# An antibody Fv against oxidoreductase subunit E

The target is subunit E of a bacterial NAD(P)H-dependent oxidoreductase, or possibly one domain of it. The site is largely helical, with a nonpolar patch bordered by charged side chains.

Target sequence: MPYFSPELTKIIEGFLKRYETKRSSILPILHAVQDEKDWISDQDIDALEKEFGLSVIDVREVMTFYTMYRKSPPKPYRFEICKSISCWLMGANESIEAVKKEIEKAKKEGRELPFEVHGVECLGQCGYAPSTLINKDRHNNVTPEKALALIKEYSAKELPKAAVNCAANLAASQKK

Starting Fv: VH: EVQLVQSGAEVKKPGASVKVSCKASGYTFTNSATHWVRQAPGQGLEWMGRINPNYGTTNYAQKFQGRVTMTRDTSISTAYMELSRLRSDDTAVYYCARSLMIYWGQGTLVTVSS VL: QSVLTQPPSVSEAPRQRVTISCSGSSSNIGIHYVHWYQQLPGKAPKLLIYYNDMQPAGVSDRFSGSKSGTSASLAISGLQSEDEADYYCAADDYSLNAWVFGGGTKLTVL

Co-folded model of the target and the binder:
Amino acid sequence: MPYFSPELTKIIEGFLKRYETKRSSILPILHAVQDEKDWISDQDIDALEKEFGLSVIDVREVMTFYTMYRKSPPKPYRFEICKSISCWLMGANESIEAVKKEIEKAKKEGRELPFEVHGVECLGQCGYAPSTLINKDRHNNVTPEKALALIKEYSAKELPKAAVNCAANLAASQKK
Amino acid sequence: EVQLVQSGAEVKKPGASVKVSCKASGYTFTNSATHWVRQAPGQGLEWMGRINPNYGTTNYAQKFQGRVTMTRDTSISTAYMELSRLRSDDTAVYYCARSLMIYWGQGTLVTVSS
Amino acid sequence: QSVLTQPPSVSEAPRQRVTISCSGSSSNIGIHYVHWYQQLPGKAPKLLIYYNDMQPAGVSDRFSGSKSGTSASLAISGLQSEDEADYYCAADDYSLNAWVFGGGTKLTVL
Repeated sequence: MPYFSPELTKIIEGFLKRYETKRSSILPILHAVQDEKDWISDQDIDALEKEFGLSVIDVREVMTFYTMYRKSPPKPYRFEICKSISCWLMGANESIEAVKKEIEKAKKEGRELPFEVHGVECLGQCGYAPSTLINKDRHNNVTPEKALALIKEYSAKELPKAAVNCAANLAASQKK
Repeated sequence: EVQLVQSGAEVKKPGASVKVSCKASGYTFTNSATHWVRQAPGQGLEWMGRINPNYGTTNYAQKFQGRVTMTRDTSISTAYMELSRLRSDDTAVYYCARSLMIYWGQGTLVTVSS
Repeated sequence: QSVLTQPPSVSEAPRQRVTISCSGSSSNIGIHYVHWYQQLPGKAPKLLIYYNDMQPAGVSDRFSGSKSGTSASLAISGLQSEDEADYYCAADDYSLNAWVFGGGTKLTVL
């Protein structure tokens, strides 16, 4: 039994024919897998090697370099921290690690924070290092302390009272 | 062979909720995301969100955050979209579509009238 | 206000060629692939072109797509009366974390 759907297999084969090497086709193939499955699992990566000969190492390298490829189910907030040389020298790595650590801490406590975290190459604002985006919201000078404060702020927004109380309000109004 | 069959048309009053179902056949339901797209009369297509049926994880368009809930029942290969606090400008045809949006359901008209 | 911008309408004579433009940004068309849908009156949308220029099974080769930078085009050659429809471009958008559609283009075959 093929791992990938017939429709996705046809798309992958189309890209493989278009490029001189299998490595050259990794980008478009990852787009197609993500479009089908919403994110790219370790099983998907293994199957790309097994069924199409795409090296696991090459695929993971591309996924690490390009932030649009999701390695886990998507979250409401995408926390993007610049990891360019300028941002690195201003402590971006520490900020990335602080956010990852907080996400893992919450998971151990049985809470699922609404964030996914990515180091990205350039956000166009290296003069304000460490520069970050949370979805479309830009934040500058994001130290580990500011990053944790942003998580707290956005986690409160992710579960606004209106969203949580919406079904209860409708139920109360329908009783009338 | 691939089919997405949606529940029938609904008429709702403002403030109510609607839940539209989308039953999939002809493919492995858990291997493909399910999208929801609506179209108001005389208007264009508007993406509402998607659900990964395997994990139940969702991604909603910001416009619908807090009003839309997408769920699924993998035992019957069925996706659901529930829209709450309905208002008259929610009157639209609601479509489900398999990922890559190659296959679309027939559409479900939801009319919200005072 | 669609994230992707399309002309509201285009028209052309039978057997001629028409193009429909789709203008986006670096957060959608620039880094993602463009897909094109045909919607006949009263029908669900039908995929015509995916991944900029590829055709799914059963789609006539009279339909072709292209992408350049942050813009894309759908071309329809040998226009027939049954091509009268609304046409939508679509792409994923990285900044919005959402799929986006163009506003649609109504094609009239004169």

All structures and changes in binding described here come from computation, not measurement. Binder residues carry H: for the heavy chain or L: for the light, target residues have no prefix, and numbering is sequential along each chain.

The starting Fv is the first lead. Its light chain covers Ile11, Phe15, Pro28 and His31, while its heavy chain meets the acidic Glu7, Glu36 and Asp38. Both chains approach Asp35.

## H:Tyr55Ser + L:Trp99Ser

H:Tyr55, in CDR-H2, has no steady target contact, and L:Trp99, in CDR-L3, only grazes Asp35. Predicted binding by this variant falls far behind that of the current lead.

No reliable pose emerges, which the lost contacts do not explain. One or both rings may support the shape of the binding loops.

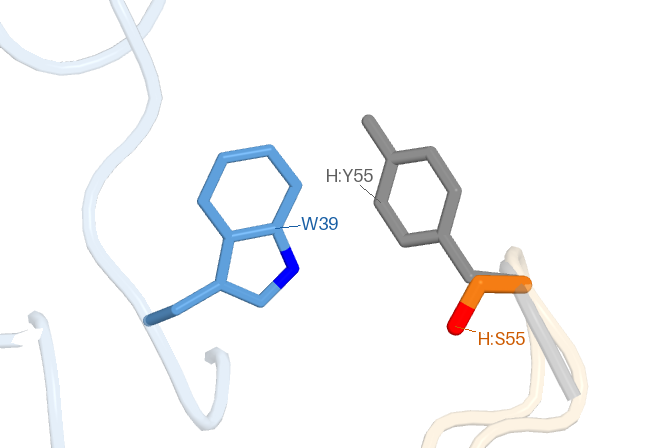
H:Tyr55Ser near Trp39, with the old side chain gray, the new one orange and the target blue. Throughout, dashed lines are the polar contacts of just the one model drawn; a bond that most other predictions lack is treated as absent in the text.

## L:Tyr33Phe + L:Tyr51Ile

L:Tyr33, in CDR-L1, rests on Pro28 and His31. L:Tyr51, in CDR-L2, lies against Ile11, Phe15 and Ala32 and hydrogen-bonds to Asp35. With both changed, computed binding is roughly preserved.

In a shifted pose, L:Phe33 extends to Phe15 and Ala32, while L:Ile51 keeps only Ile11 and Phe15. Hydrogen bonds to Asp35 and from L:His32 to His31 disappear. Broader nonpolar packing may offset these losses. The lead stands.

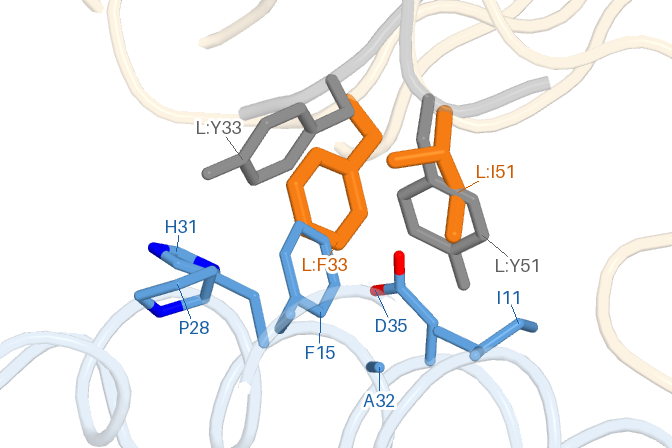
L:Tyr33Phe + L:Tyr51Ile by Ile11, Phe15, Pro28 and His31, with the old binder laid onto the new pose.

## H:Ser99Asp + L:Tyr51Lys

H:Ser99, in CDR-H3, hydrogen-bonds to the backbone and side chain of Glu36, and L:Tyr51 covers the nonpolar patch. Judged against the current lead, this variant's modelled hold is far looser.

It finds no dependable pose. Either change could be responsible, since the aspartate would face another carboxylate and the lysine would bring charge onto a greasy surface.

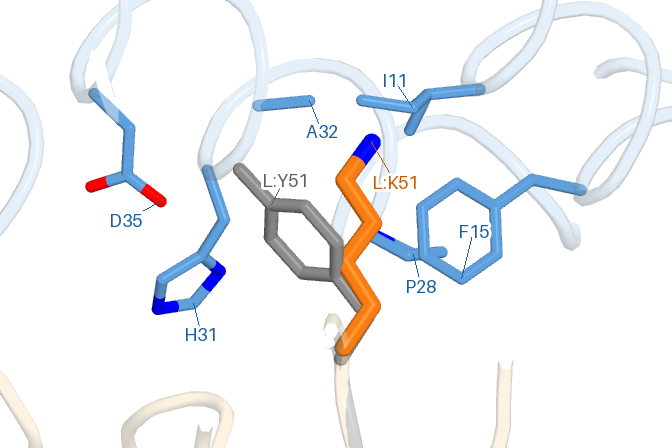
L:Tyr51Lys near Ile11, Phe15, Ala32 and Asp35, with the variant laid onto the earlier pose.

## L:His32Phe + L:Asp92Arg

L:His32, in CDR-L1, hydrogen-bonds to His31, and L:Asp92, in CDR-L3, sits near the like-charged Asp35. The variant's predicted binding surpasses that of the current lead.

The pose moves, with L:Phe32 packing on His31 and L:Arg92 just reaching Asp35. Relief of charge repulsion is a plausible cause, as is the ring contact, and the two cannot be separated. This variant becomes the lead.

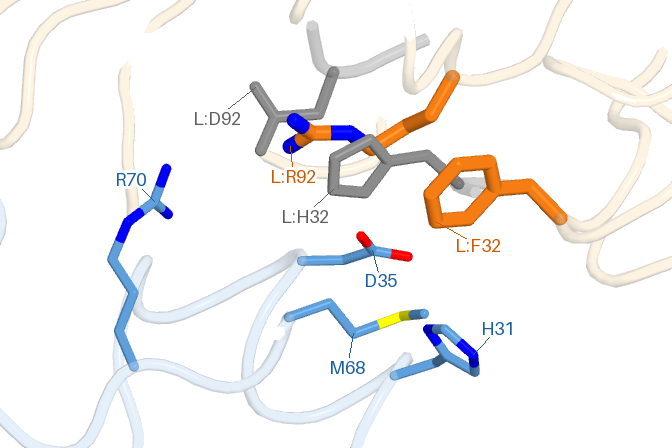
L:His32Phe + L:Asp92Arg with His31, Asp35, Met68 and Arg70.

## H:Asn31Gly + L:Met54Leu

H:Asn31, in CDR-H1, brushes Glu36 and Lys37. L:Met54, in CDR-L2, now lies on Gly14 and Phe15. These changes leave expected binding about the same.

The glycine remains peripheral. L:Leu54 adds Ile11 to its contacts, but H:Ala33 loses its backbone hydrogen bond with Glu36, so gain and loss may cancel. Neither change is kept here.

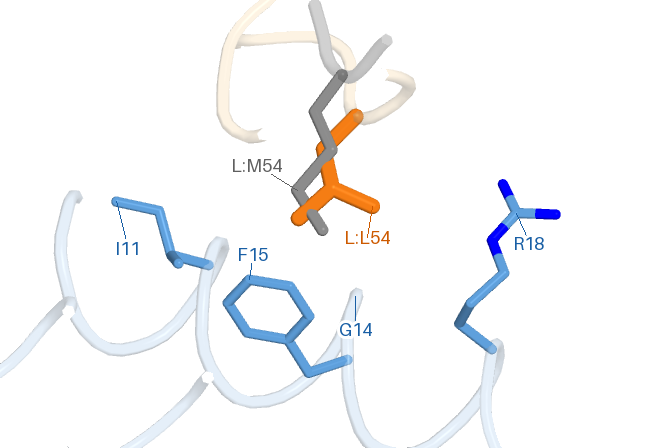
L:Met54Leu beside Ile11, Gly14, Phe15 and Arg18.

## L:Tyr33Leu + L:Tyr51Glu

In the lead, L:Tyr33 touches Phe15, Pro28 and His31, while L:Tyr51 spans Ile11, Phe15 and Ala32 and bonds to Asp35. Against that lead, the computed hold is much weaker.

No convincing pose is found. Glutamate would put a negative charge between nonpolar residues and Asp35, and leucine lacks a flat ring. Position 51 has accepted isoleucine but neither charged replacement, suggesting a need for hydrophobic character, though each came with a second change.

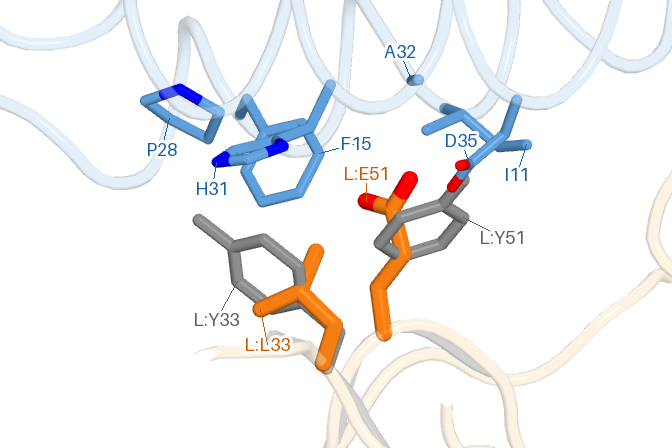
L:Tyr33Leu + L:Tyr51Glu near Ile11, Phe15, Pro28, His31 and Asp35, with the variant laid onto the earlier pose.

## H:Ile102Val + H:Tyr103Glu

Both original CDR-H3 residues pack on Glu7, and the tyrosine also hydrogen-bonds to it. Modelled binding by the variant trails the current lead by a wide margin.

The pose shifts, and neither replacement holds a steady contact. Valine probably reaches less far, while glutamate removes a hydrogen-bond donor and may repel Glu7.

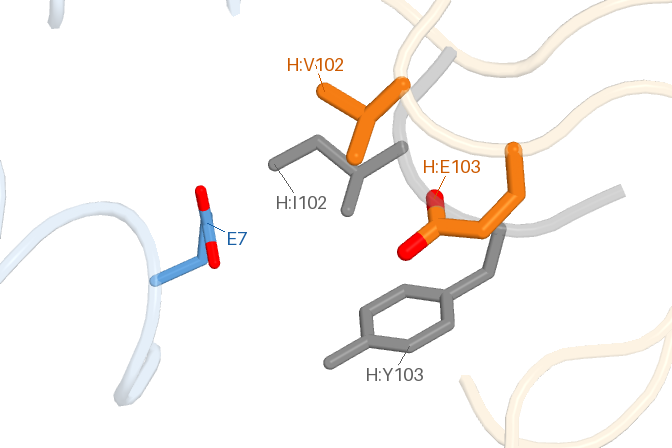
H:Ile102Val + H:Tyr103Glu beside Glu7.

## H:Tyr103Lys + L:Asp53Glu

H:Tyr103 engages Glu7, and L:Asp53, in CDR-L2, forms a salt bridge with Arg18. With this pair of changes, predicted binding diminishes.

In the altered pose, L:Glu53 retains the bridge and packs on Arg18, but H:Lys103 makes no lasting contact despite its complementary charge. The likelier cost is the missing tyrosine, whose ring and hydroxyl neither charged residue replaces.

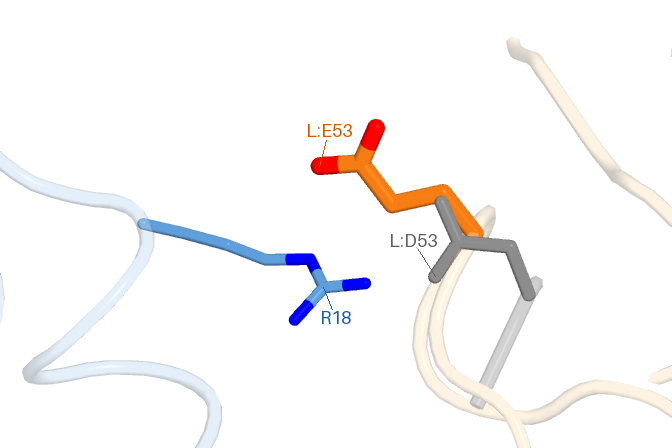
L:Asp53Glu beside Arg18.

## L:Ile29Arg + L:Met54Leu

L:Ile29, in CDR-L1, has no steady target contact, and L:Met54 lies on Gly14 and Phe15. Judged against the current lead, the expected hold is firmer.

L:Leu54 again adds Ile11, while L:Arg29 makes no stable contact. The pose shifts so that H:Asn54 meets Pro73, H:Tyr55 meets Lys75, and H:Arg50 hydrogen-bonds to the Asp35 backbone. Hydrogen bonds from H:Ala33 to Glu36 and H:Asn52 to Asp38 are lost.

The wider CDR-H2 footprint may explain the gain. Leucine brought no net benefit alongside H:Asn31Gly, so the arginine may act indirectly, but neither change is isolated. Both enter the new lead.

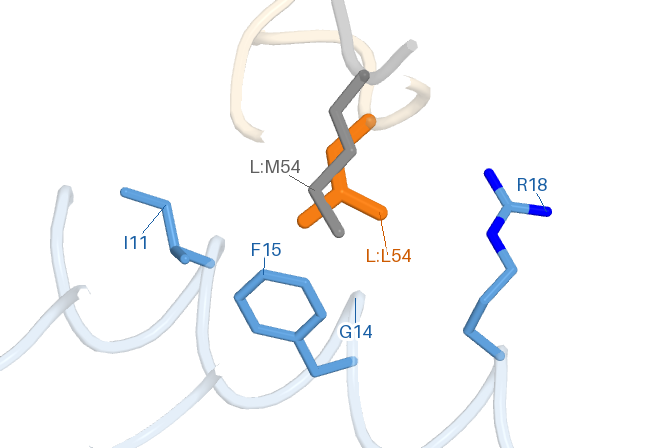
L:Met54Leu with Ile11, Gly14, Phe15 and Arg18.

## H:Tyr55Ser + L:Leu96Arg

H:Tyr55 now packs on Lys75, Pro76 and Glu112 and hydrogen-bonds to Glu112. L:Leu96, in CDR-L3, has no steady contact. Computed binding by this variant trails that of the current lead.

The pose moves, H:Ser55 loses touch with the target, and H:Asn54 leaves Pro73. L:Arg96 merely skims Ala168. Serine is probably too short to span the gap.

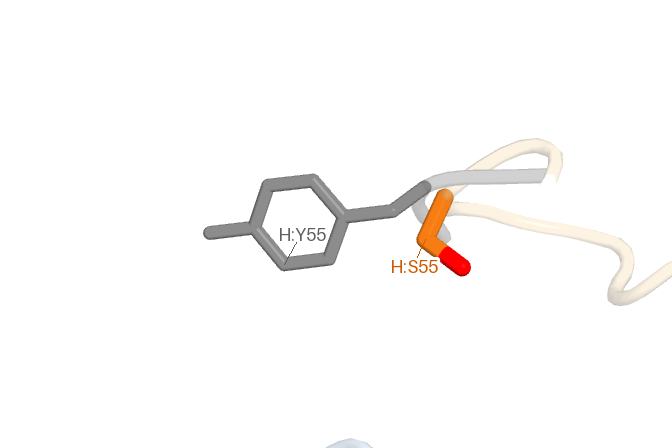
H:Tyr55Ser, with the old binder laid onto the new pose and no target residue close enough to draw.

## H:Tyr55Ser + L:Asn52Asp

The same tyrosine changes together with L:Asn52, a CDR-L2 residue lacking any steady target contact. Modelled binding is reduced.

Neither new residue engages the target in the shifted pose. L:Tyr94 gains a hydrogen bond to His31, but the H:Asn54 contact with Pro73 again disappears. A similar loss with different partner changes points toward the serine.

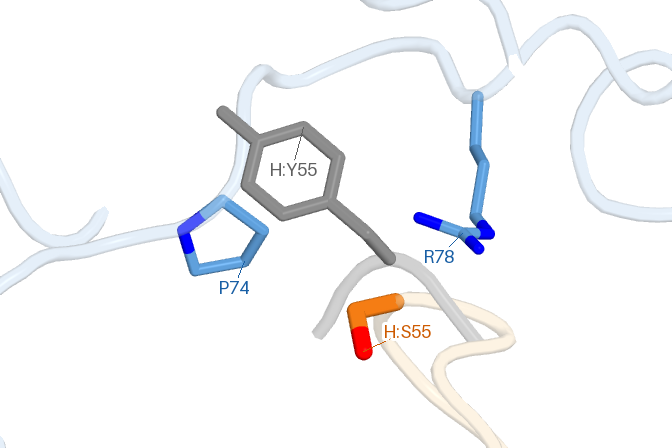
H:Tyr55Ser near Pro74 and Arg78, with the old binder laid onto the new pose.

## L:Phe32Asp + L:Arg92Asp

In the current lead, L:Phe32 packs on His31 and Met68, and L:Arg92 forms a salt bridge with Asp35. By comparison, the variant's predicted hold is looser.

L:Asp32 scarcely reaches His31, and L:Asp92 restores the like-charge pairing with Asp35. H:Arg50 also loses its bonds to Asp35 and Asp38 and lies near the positive Arg70. Added negative charge seems poorly suited to this acidic stretch.

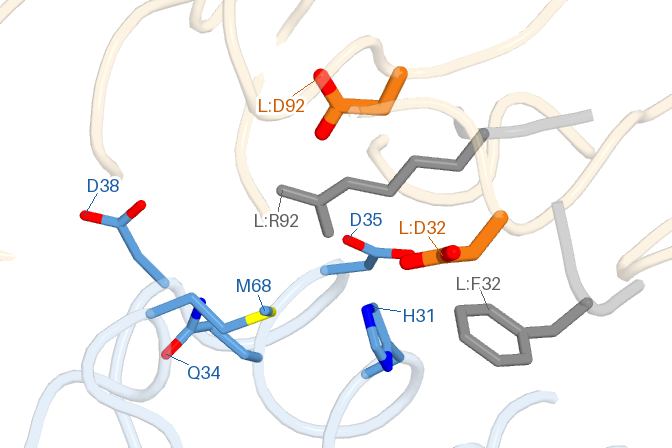
L:Phe32Asp + L:Arg92Asp with His31, Asp35, Asp38 and Met68.

## H:Leu100Ile + L:Tyr33Gln

H:Leu100, in CDR-H3, packs on Asp35 and Glu36, and L:Tyr33 on Pro28 and His31. Expected binding falls far short of the current lead's.

As the pose shifts, H:Ile100 keeps only Asp35, L:Gln33 just grazes Pro28, and H:Arg98 loses its salt bridge with Glu7. Position 33 has fared acceptably only with tyrosine or phenylalanine, suggesting that the ring matters, although isoleucine's different branching may contribute here.

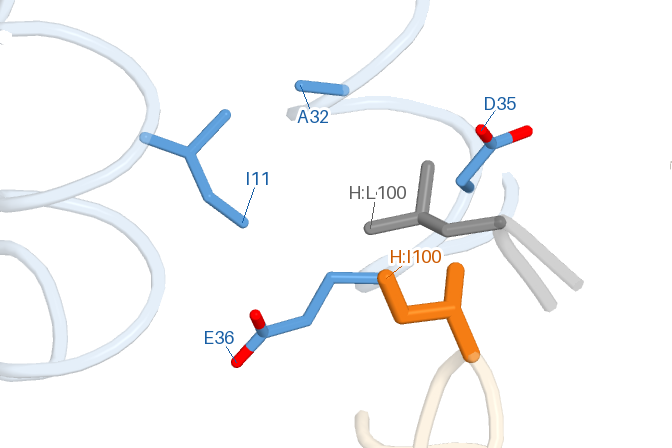
H:Leu100Ile near Ile11, Ala32, Asp35 and Glu36.

## H:Tyr55Leu + L:Arg92Ile

H:Tyr55 contacts Lys75, Pro76 and Glu112, while L:Arg92 pairs with Asp35. With both replaced, computed binding weakens.

The pose changes, placing H:Leu55 on Pro73, Pro74 and Cys166, and L:Ile92 against Asp35. Both pack, but neither can supply the former hydrogen bond or salt bridge, which probably accounts for the decline.

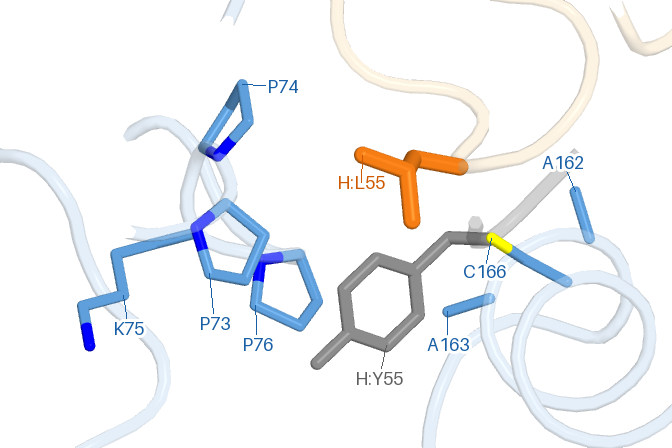
H:Tyr55Leu among Pro73, Pro74, Lys75, Pro76 and Cys166.

## The resulting design

The best design overall carries L:Ile29Arg + L:His32Phe + L:Met54Leu + L:Asp92Arg. It is predicted to bind far better than the starting Fv, with moderate confidence in the modelled interface.

Final Fv: VH: EVQLVQSGAEVKKPGASVKVSCKASGYTFTNSATHWVRQAPGQGLEWMGRINPNYGTTNYAQKFQGRVTMTRDTSISTAYMELSRLRSDDTAVYYCARSLMIYWGQGTLVTVSS VL: QSVLTQPPSVSEAPRQRVTISCSGSSSNRGIFYVHWYQQLPGKAPKLLIYYNDLQPAGVSDRFSGSKSGTSASLAISGLQSEDEADYYCAARDYSLNAWVFGGGTKLTVL

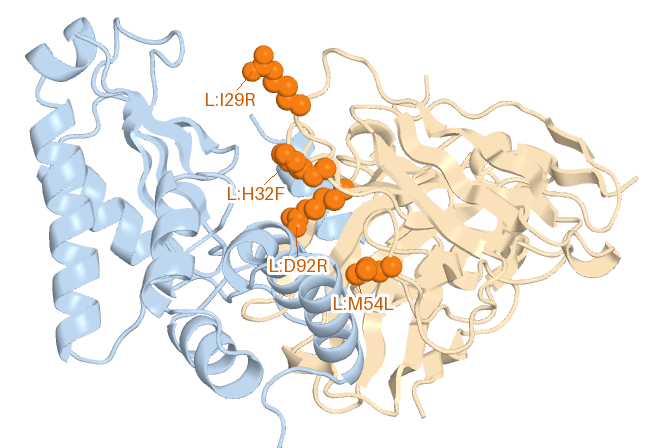
The final complex, with the target pale blue, the binder pale orange and the changed side chains as orange spheres.

## What the predictions favor

Because every variant combines changes, these preferences are inferences. Over the patch from Ile11 to Ala32, the predictions favor aromatic rings at L:32 and L:33 and hydrophobic side chains at L:51 and L:54, where methionine and leucine both serve.

Around that patch, they favor matched polar partners: L:Arg92 for Asp35, H:Arg50 for Asp38, H:Arg98 for Glu7, and an acid at L:53 for Arg18. Tyrosines at H:103 and H:55 combine packing with hydrogen bonds to Glu7 and Glu112. L:Arg29 belongs to the best design, though contacts do not reveal its role.

The changes to avoid are charges at L:51, acids facing Glu7, Asp35 or Glu36, and loss of the rings at L:33, H:55 or H:103. Large aromatics with little target contact, such as L:Trp99, also deserve caution.